Designing a minibinder against LptB

The chemical problem at this site was to cover a nonpolar patch while accommodating the charged side chains and polar loops around it. Burying nonpolar surface favors binding, but taking polar groups out of water is costly unless they find new partners. The target was LptB from Pseudomonadota, the ATP-binding protein of the lipopolysaccharide export system, and the binder was an 83-residue helical protein. All structures and binding effects here are a model's predictions, not measurements.

Target sequence: MTQLLEVESLDVQFAGLHALRDVSLGLEAGQITAVIGPNGAGKTTLFNAISGYVRPSGGSVRLRGHDVARLSPHSIAEHGIRRTFQNGGLFPALTVLENVLTGLHAQTHGSFLDVILGRRRALASEREMIAKSRELLSLMQMDHMADTRAADLSGGQQRIVEIVRTVASEPPVLLLDEPAVGLSPLARDQMMDIINRMAGEKGVGILLIEHAVELVMAGADRIMVMAAGQRIAEGTPAEIREDRAVLEAYLGHA

Starting binder: MSEEEEREELDEEQKELITEAYKIKSKGDRIVDPEKQEVIKEQAGQLIFVLDYMLGDLPIEELKEKLEELKEKLEELKEEAEQ

Computed backbone of the complex, before any changes:
Amino acid sequence: MTQLLEVESLDVQFAGLHALRDVSLGLEAGQITAVIGPNGAGKTTLFNAISGYVRPSGGSVRLRGHDVARLSPHSIAEHGIRRTFQNGGLFPALTVLENVLTGLHAQTHGSFLDVILGRRRALASEREMIAKSRELLSLMQMDHMADTRAADLSGGQQRIVEIVRTVASEPPVLLLDEPAVGLSPLARDQMMDIINRMAGEKGVGILLIEHAVELVMAGADRIMVMAAGQRIAEGTPAEIREDRAVLEAYLGHA
Amino acid sequence: MSEEEEREELDEEQKELITEAYKIKSKGDRIVDPEKQEVIKEQAGQLIFVLDYMLGDLPIEELKEKLEELKEKLEELKEEAEQ
């Protein structure tokens, strides 16, 4: 079985503190894995290490067999690991649609002749990207705001557009850090529908941190549980519900 | 008290604790300090996860012990949220 993303024996230390210790996980294309655990479990540190914002002290992070653990965040993103909320928000002077398109702009290429002609193939590619962007916005009931400036959105609306921008590129791997925070129950369901479409229809591998337990238990294919910087369990939602080590970790017993 | 009656009493207590945890989480939306708000809401969510999902078919004696412990944790969190 070929893993899309393989994290092997990942270690992270800050001034002698072991923030992560021997953390391993595998993610297949089209798989949704939730990362859960008590406070201080190392969930965010794991995402930071995978995305290049924290350099591991040891271990490896492999995307389709290539170790990316020592690359810059920009290079990791170019290899195909994209994460929500990395860069501090939307461009406030651009429209909603324009912000979504910034997540896709590197994919707009014309051939040498298209550059000279300046026009038709480049415009067709742009039209496809616009159509894709508007479809995702429509799923979040935001298409009517496509021409609205990002500065005029509510905070919750800005969060929705940031997520749409990230998912629109359909990267091999998505890291979703609390994607449902601040969303209404309806918006949470719509977000999970997009997430499920990316995994099931586009083959995107998804890791997510989420505190809305009902979304994790209903939406994840697998759950990895962390405690004290270590993986303590991995399984289906049903298996995790019955895992005594998980129960004890949440109670602070070990 | 029969085992059936004790189990029903514990099941009712569990439901009450779940309700309390959701109330604490909802109260967290009104906390002004964003760092404190995040901590309270996250801790409430963790207690909800344990209460609603992790206590499955525990034996009566173990369920009683866990519910007593969770009640204490909820009371501590409630007091912290009210500061």

Each design was made from the best one so far, called the working design, and compared with it. Substitutions are always in the binder, and the residues they touch are the target's.

The first design was Y53->K + L55->W. Y53, on the binder's second helix, lay against V213, M217 and R241, while L55, in the following loop, only grazed L247. Predicted binding fell sharply, and the start was kept. The model could not place the variant reliably. Lysine probably covered the nonpolar patch poorly and brought positive charge near R241, though the bulky tryptophan may have contributed.

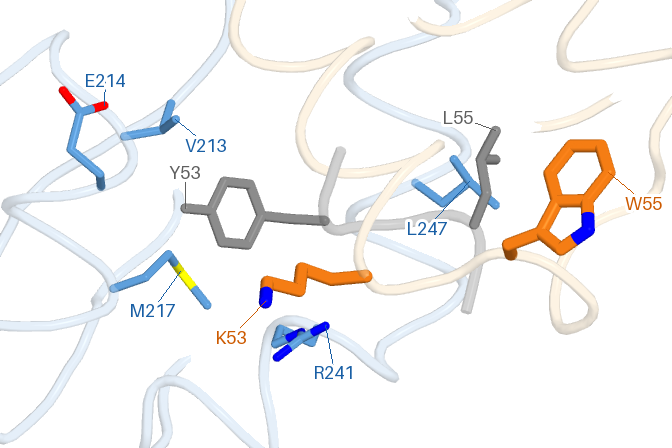
Y53->K + L55->W overlaid on the earlier pose near V213, M217, R241 and L247, with old side chains gray, new ones orange and target residues blue. The close-ups each come from a single predicted structure, whose polar contacts are dashed; the description keeps to bonds found in a majority of the models.

Next came Q43->K + M54->L, both on the second helix. Q43 brushed N39, and M54 rested on R241, V246 and L247. The pair pushed predicted binding upward and became the working design. K43 had no steady partner, L54 kept methionine's contacts, and binder L58 now reached R244. The less flexible leucine may have fitted more cheaply, but neither substitution was tried alone.

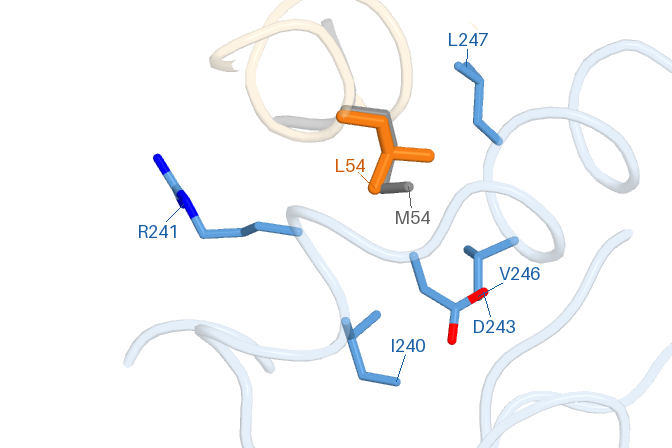
M54->L beside target R241, V246 and L247.

F49->Y + E62->D altered a ring seated among I36, V213, M217 and Y250, and a third-helix glutamate that formed a salt bridge with R244 near the like-charged E248. Much worse binding was likely, and the pair was dropped. No dependable pose emerged. Tyrosine may have buried an unpaired hydroxyl, or aspartate may have fallen short of R244.

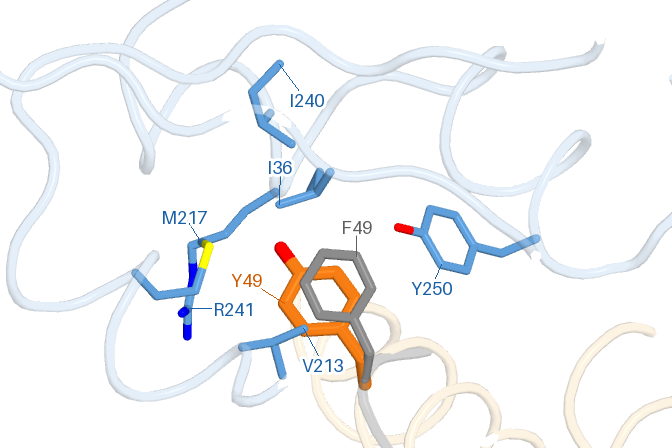
F49->Y overlaid on the earlier pose among target I36, V213, M217 and Y250.

Q46->N shortened a second-helix side chain that by then leaned on Y250. The modelled grip tightened, and N46 was carried forward. It kept Y250, touched A254 and hydrogen-bonded to the H253 backbone. Binder K43 and L47 also reached A254, and E42 bonded to the N39 backbone, while L55 lost L247 and E69 lost its bond to H253. The shorter amide apparently suited the target's C-terminal backbone.

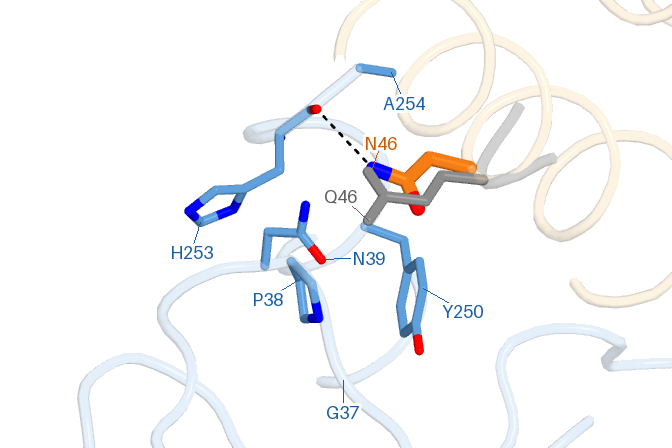
Q46->N near target Y250, H253 and A254.

In K43->E + F49->L, the lysine had touched A254 and the phenylalanine I36, V213, M217 and Y250. Predicted affinity came out behind, so the working design stood. L49 lost I36, and binder N46 traded H253 and A254 for a bond to N39. E43 also bonded to N39, and binder E42 exchanged its backbone bond for a salt bridge with the target's own K43. These new polar contacts seemingly could not offset the thinner packing and lost backbone bonds.

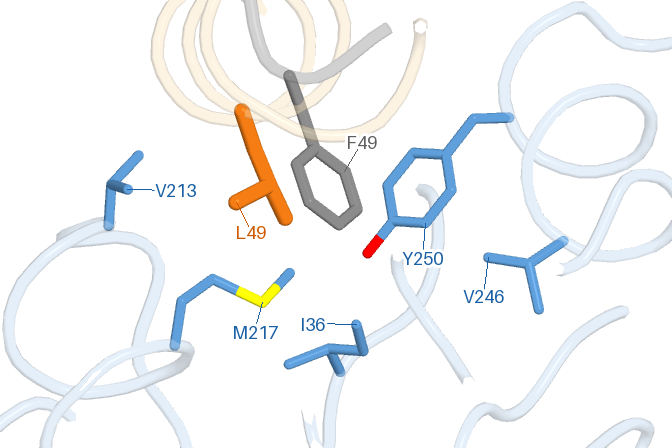
F49->L among target I36, V213, M217 and Y250.

G45->R + D52->K changed second-helix positions with no steady target contact. The predicted effect was positive, and both were kept. R45 settled against H211, K52 formed a salt bridge with E214, and Y22 on the binder's first helix hydrogen-bonded to E214 too. Reversing the charge near that glutamate plausibly helped, as might replacing a glycine within a helix.

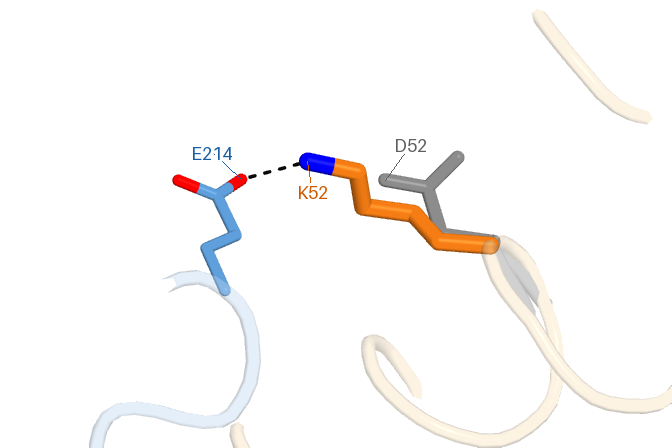
D52->K beside target E214.

L47->I + V50->I followed on the same helix, where L47 touched A254 and V50 sat against L247, Y250 and L251. Computed binding went up, making this the working design. Both isoleucines kept the same partners, and binder K73 lost L251. The contacts did not explain the gain, although the extra carbon at 50 may have filled space more snugly.

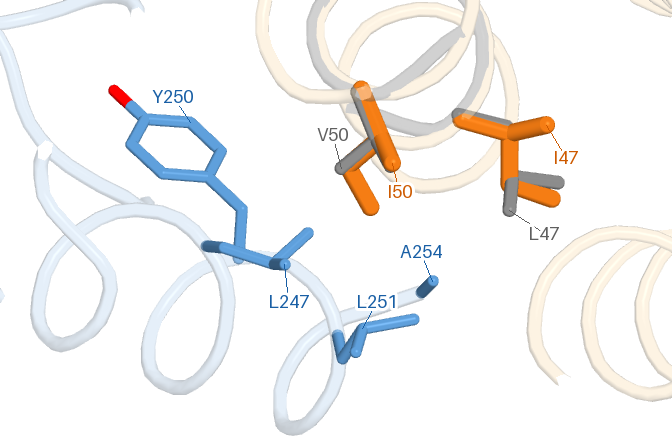
L47->I + V50->I against target L247, Y250, L251 and A254.

E42->F + N46->W put rings where E42 had bonded to N39 and its backbone, and N46 had touched Y250 and bonded to the H253 backbone. This drove predicted binding far downward and was discarded. The binder's placement became uncertain, perhaps because large rings crowded the loops and could not reproduce those bonds.

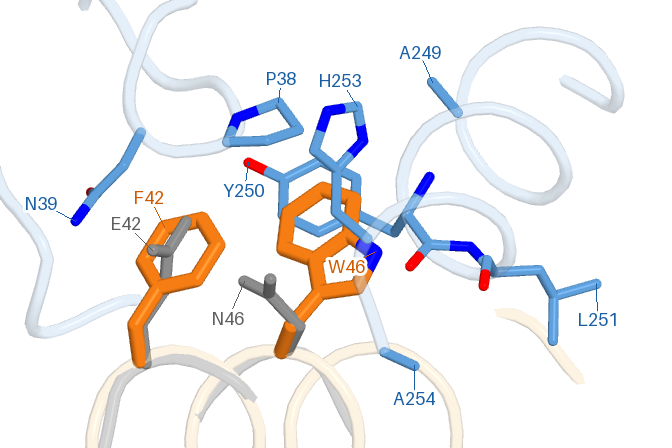
E42->F + N46->W overlaid on the earlier pose near target N39, Y250 and H253.

I50->N + K52->A replaced the isoleucine against L247, Y250 and L251 and the lysine paired with E214. The forecast was much weaker binding, so neither was kept. The model found no trustworthy pose. An amide among nonpolar groups and a missing salt bridge were both plausible causes.

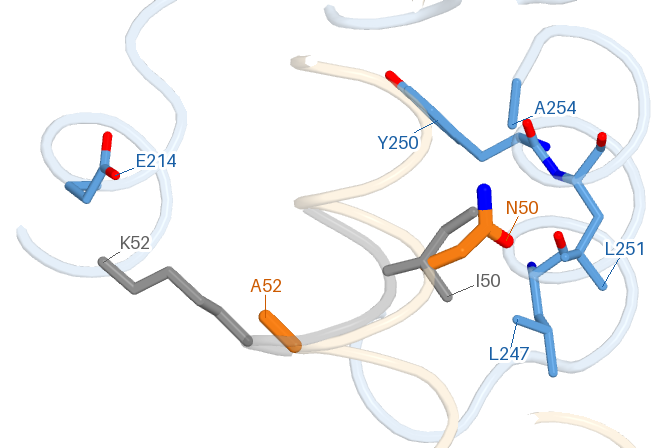
I50->N + K52->A overlaid on the earlier pose near target E214, L247, Y250 and L251.

N46->Y + I47->L changed the asparagine at Y250 and H253 and its neighbor on A254. The modelled grip loosened greatly, and the working design stayed. Y46 touched P38, Y250, H253 and A254 and bonded to the N39 backbone, L47 kept A254, and binder K73 regained L251. However, the H253 backbone bond disappeared, as did binder E42's bond to the N39 backbone. Broader contact apparently did not compensate for them.

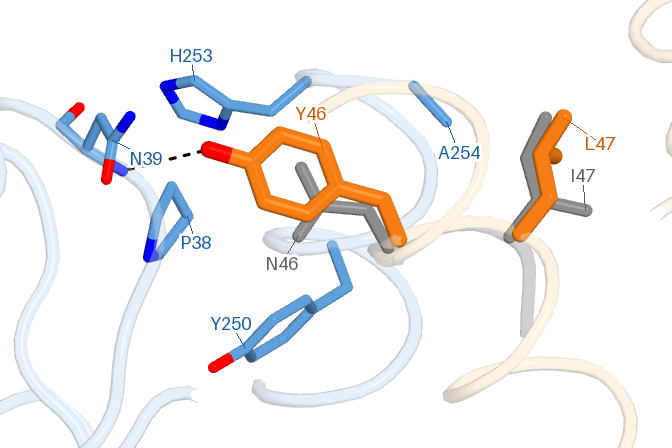
N46->Y + I47->L near target P38, N39, Y250, H253 and A254.

In K43->Y + L54->A, the lysine had rested on A254 and the leucine on R241, V246 and L247. Predicted affinity came out far behind, and the pair was set aside. No reliable pose was obtained. Alanine probably left a gap in the packing, though tyrosine's part could not be separated.

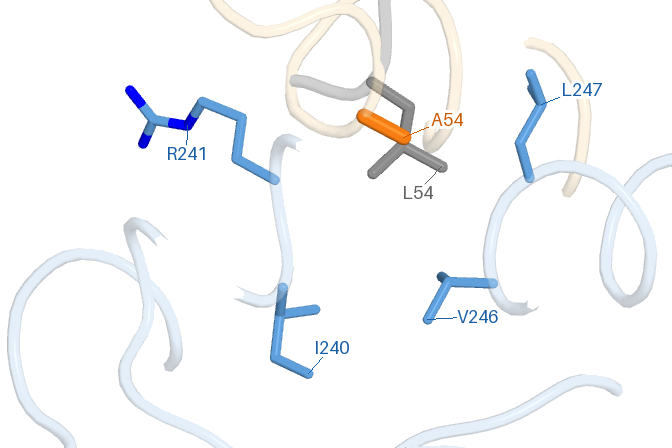
L54->A beside target R241, V246 and L247.

K52->I + Y53->D replaced the salt-bridge partner of E214 and the ring across V213, E214, M217 and R241. The computed effect was strongly negative, and both were rejected. The variant could not be positioned with confidence. It presumably suffered from losing nonpolar cover and gaining negative charge near E214.

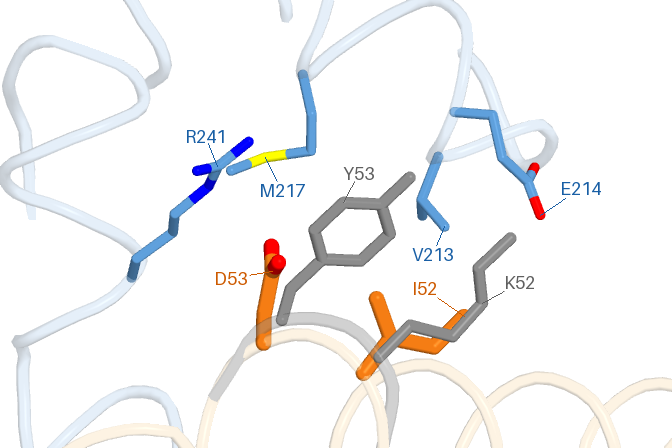
K52->I + Y53->D overlaid on the earlier pose near target V213, E214, M217 and R241.

E42->D shortened the acid that bonded to N39 and its backbone. Predicted binding was about flat, and E42 stayed. D42 still touched N39 and kept the backbone bond but lost the side-chain bond, while binder R45 gained one to H211. These changes may have roughly cancelled.

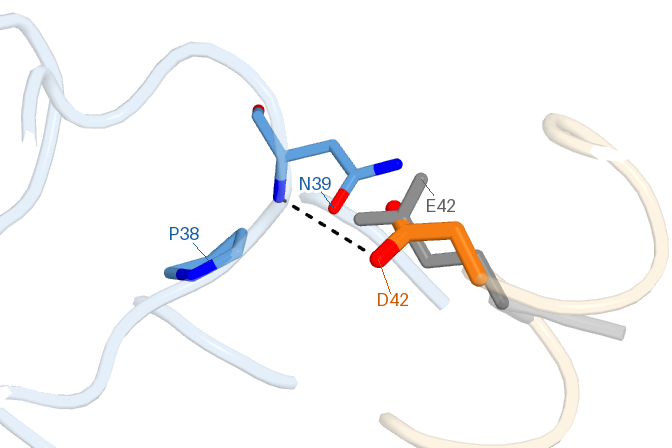
E42->D beside target P38 and N39.

I47->F + Y53->R changed the residue on A254 and the ring covering V213, E214, M217 and R241. This sent predicted binding steeply downward and was not kept. The pose was unresolved. Arginine, like the other charged replacements at 53, probably suited the nonpolar patch poorly, though F47 may also have crowded the interface.

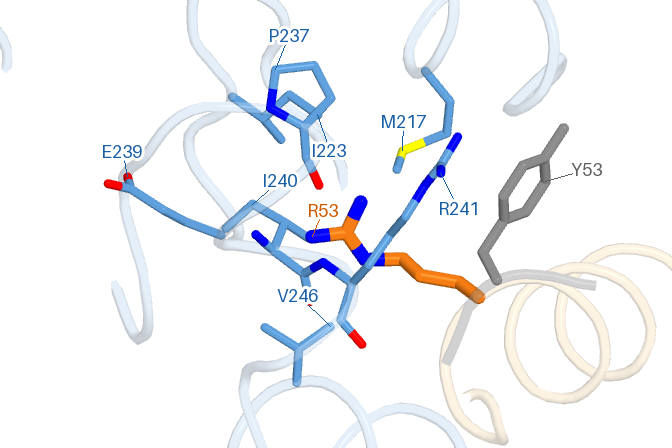
Y53->R overlaid on the earlier pose near target M217, I240, R241 and V246.

N46->D + I47->Y altered the amide at Y250 and H253 and the isoleucine on A254. Worse binding was expected, and the working design held. D46 kept Y250 but lost the H253 backbone bond. Y47 still touched A254, while binder K43 and K73 no longer did. Aspartate's inability to donate a hydrogen bond may have mattered, as may tyrosine's bulk.

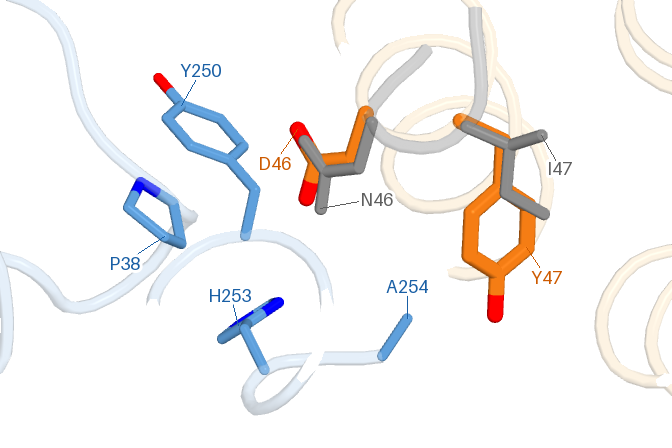
N46->D + I47->Y near target Y250, H253 and A254.

The best design overall carried Q43->K + G45->R + Q46->N + L47->I + V50->I + D52->K + M54->L. It was predicted to bind far better than the start, with a confidently modelled interface.

Final binder: MSEEEEREELDEEQKELITEAYKIKSKGDRIVDPEKQEVIKEKARNIIFILKYLLGDLPIEELKEKLEELKEKLEELKEEAEQ

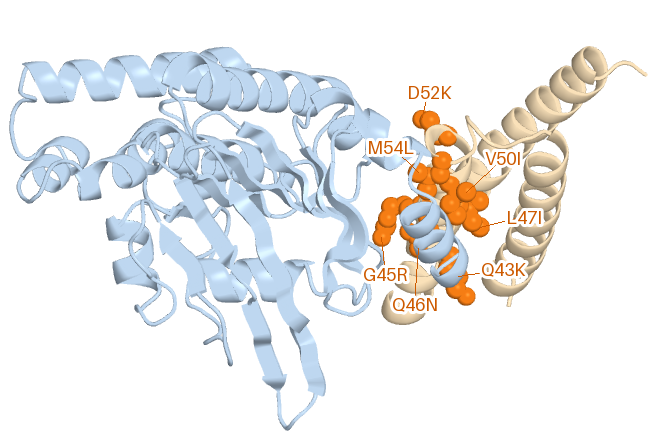
The final complex, with the target pale blue, the binder pale orange and side chains that differ from the start as orange spheres.

The predictions favored a nonpolar face on the binder's second helix: F49 against target I36, V213, M217 and Y250, Y53 over V213 and M217, I50 against L247, Y250 and L251, and L54 against R241, V246 and L247. Around it they favored a short amide at binder 46 for the H253 backbone, an aliphatic residue at 47 for A254, either acid at 42 for N39, and R45 and K52 facing H211 and E214. On the third helix, binder E62 and K66 retained salt bridges to R244 and E248.

They argued against charge at binder 53, a smaller or more polar side chain at 49, an amide at 50, alanine at 54, rings at 42, 46 or 47, and giving up the lysine at 52. Only Q46->N and E42->D were tried alone, so the other preferences remain inferences from paired substitutions.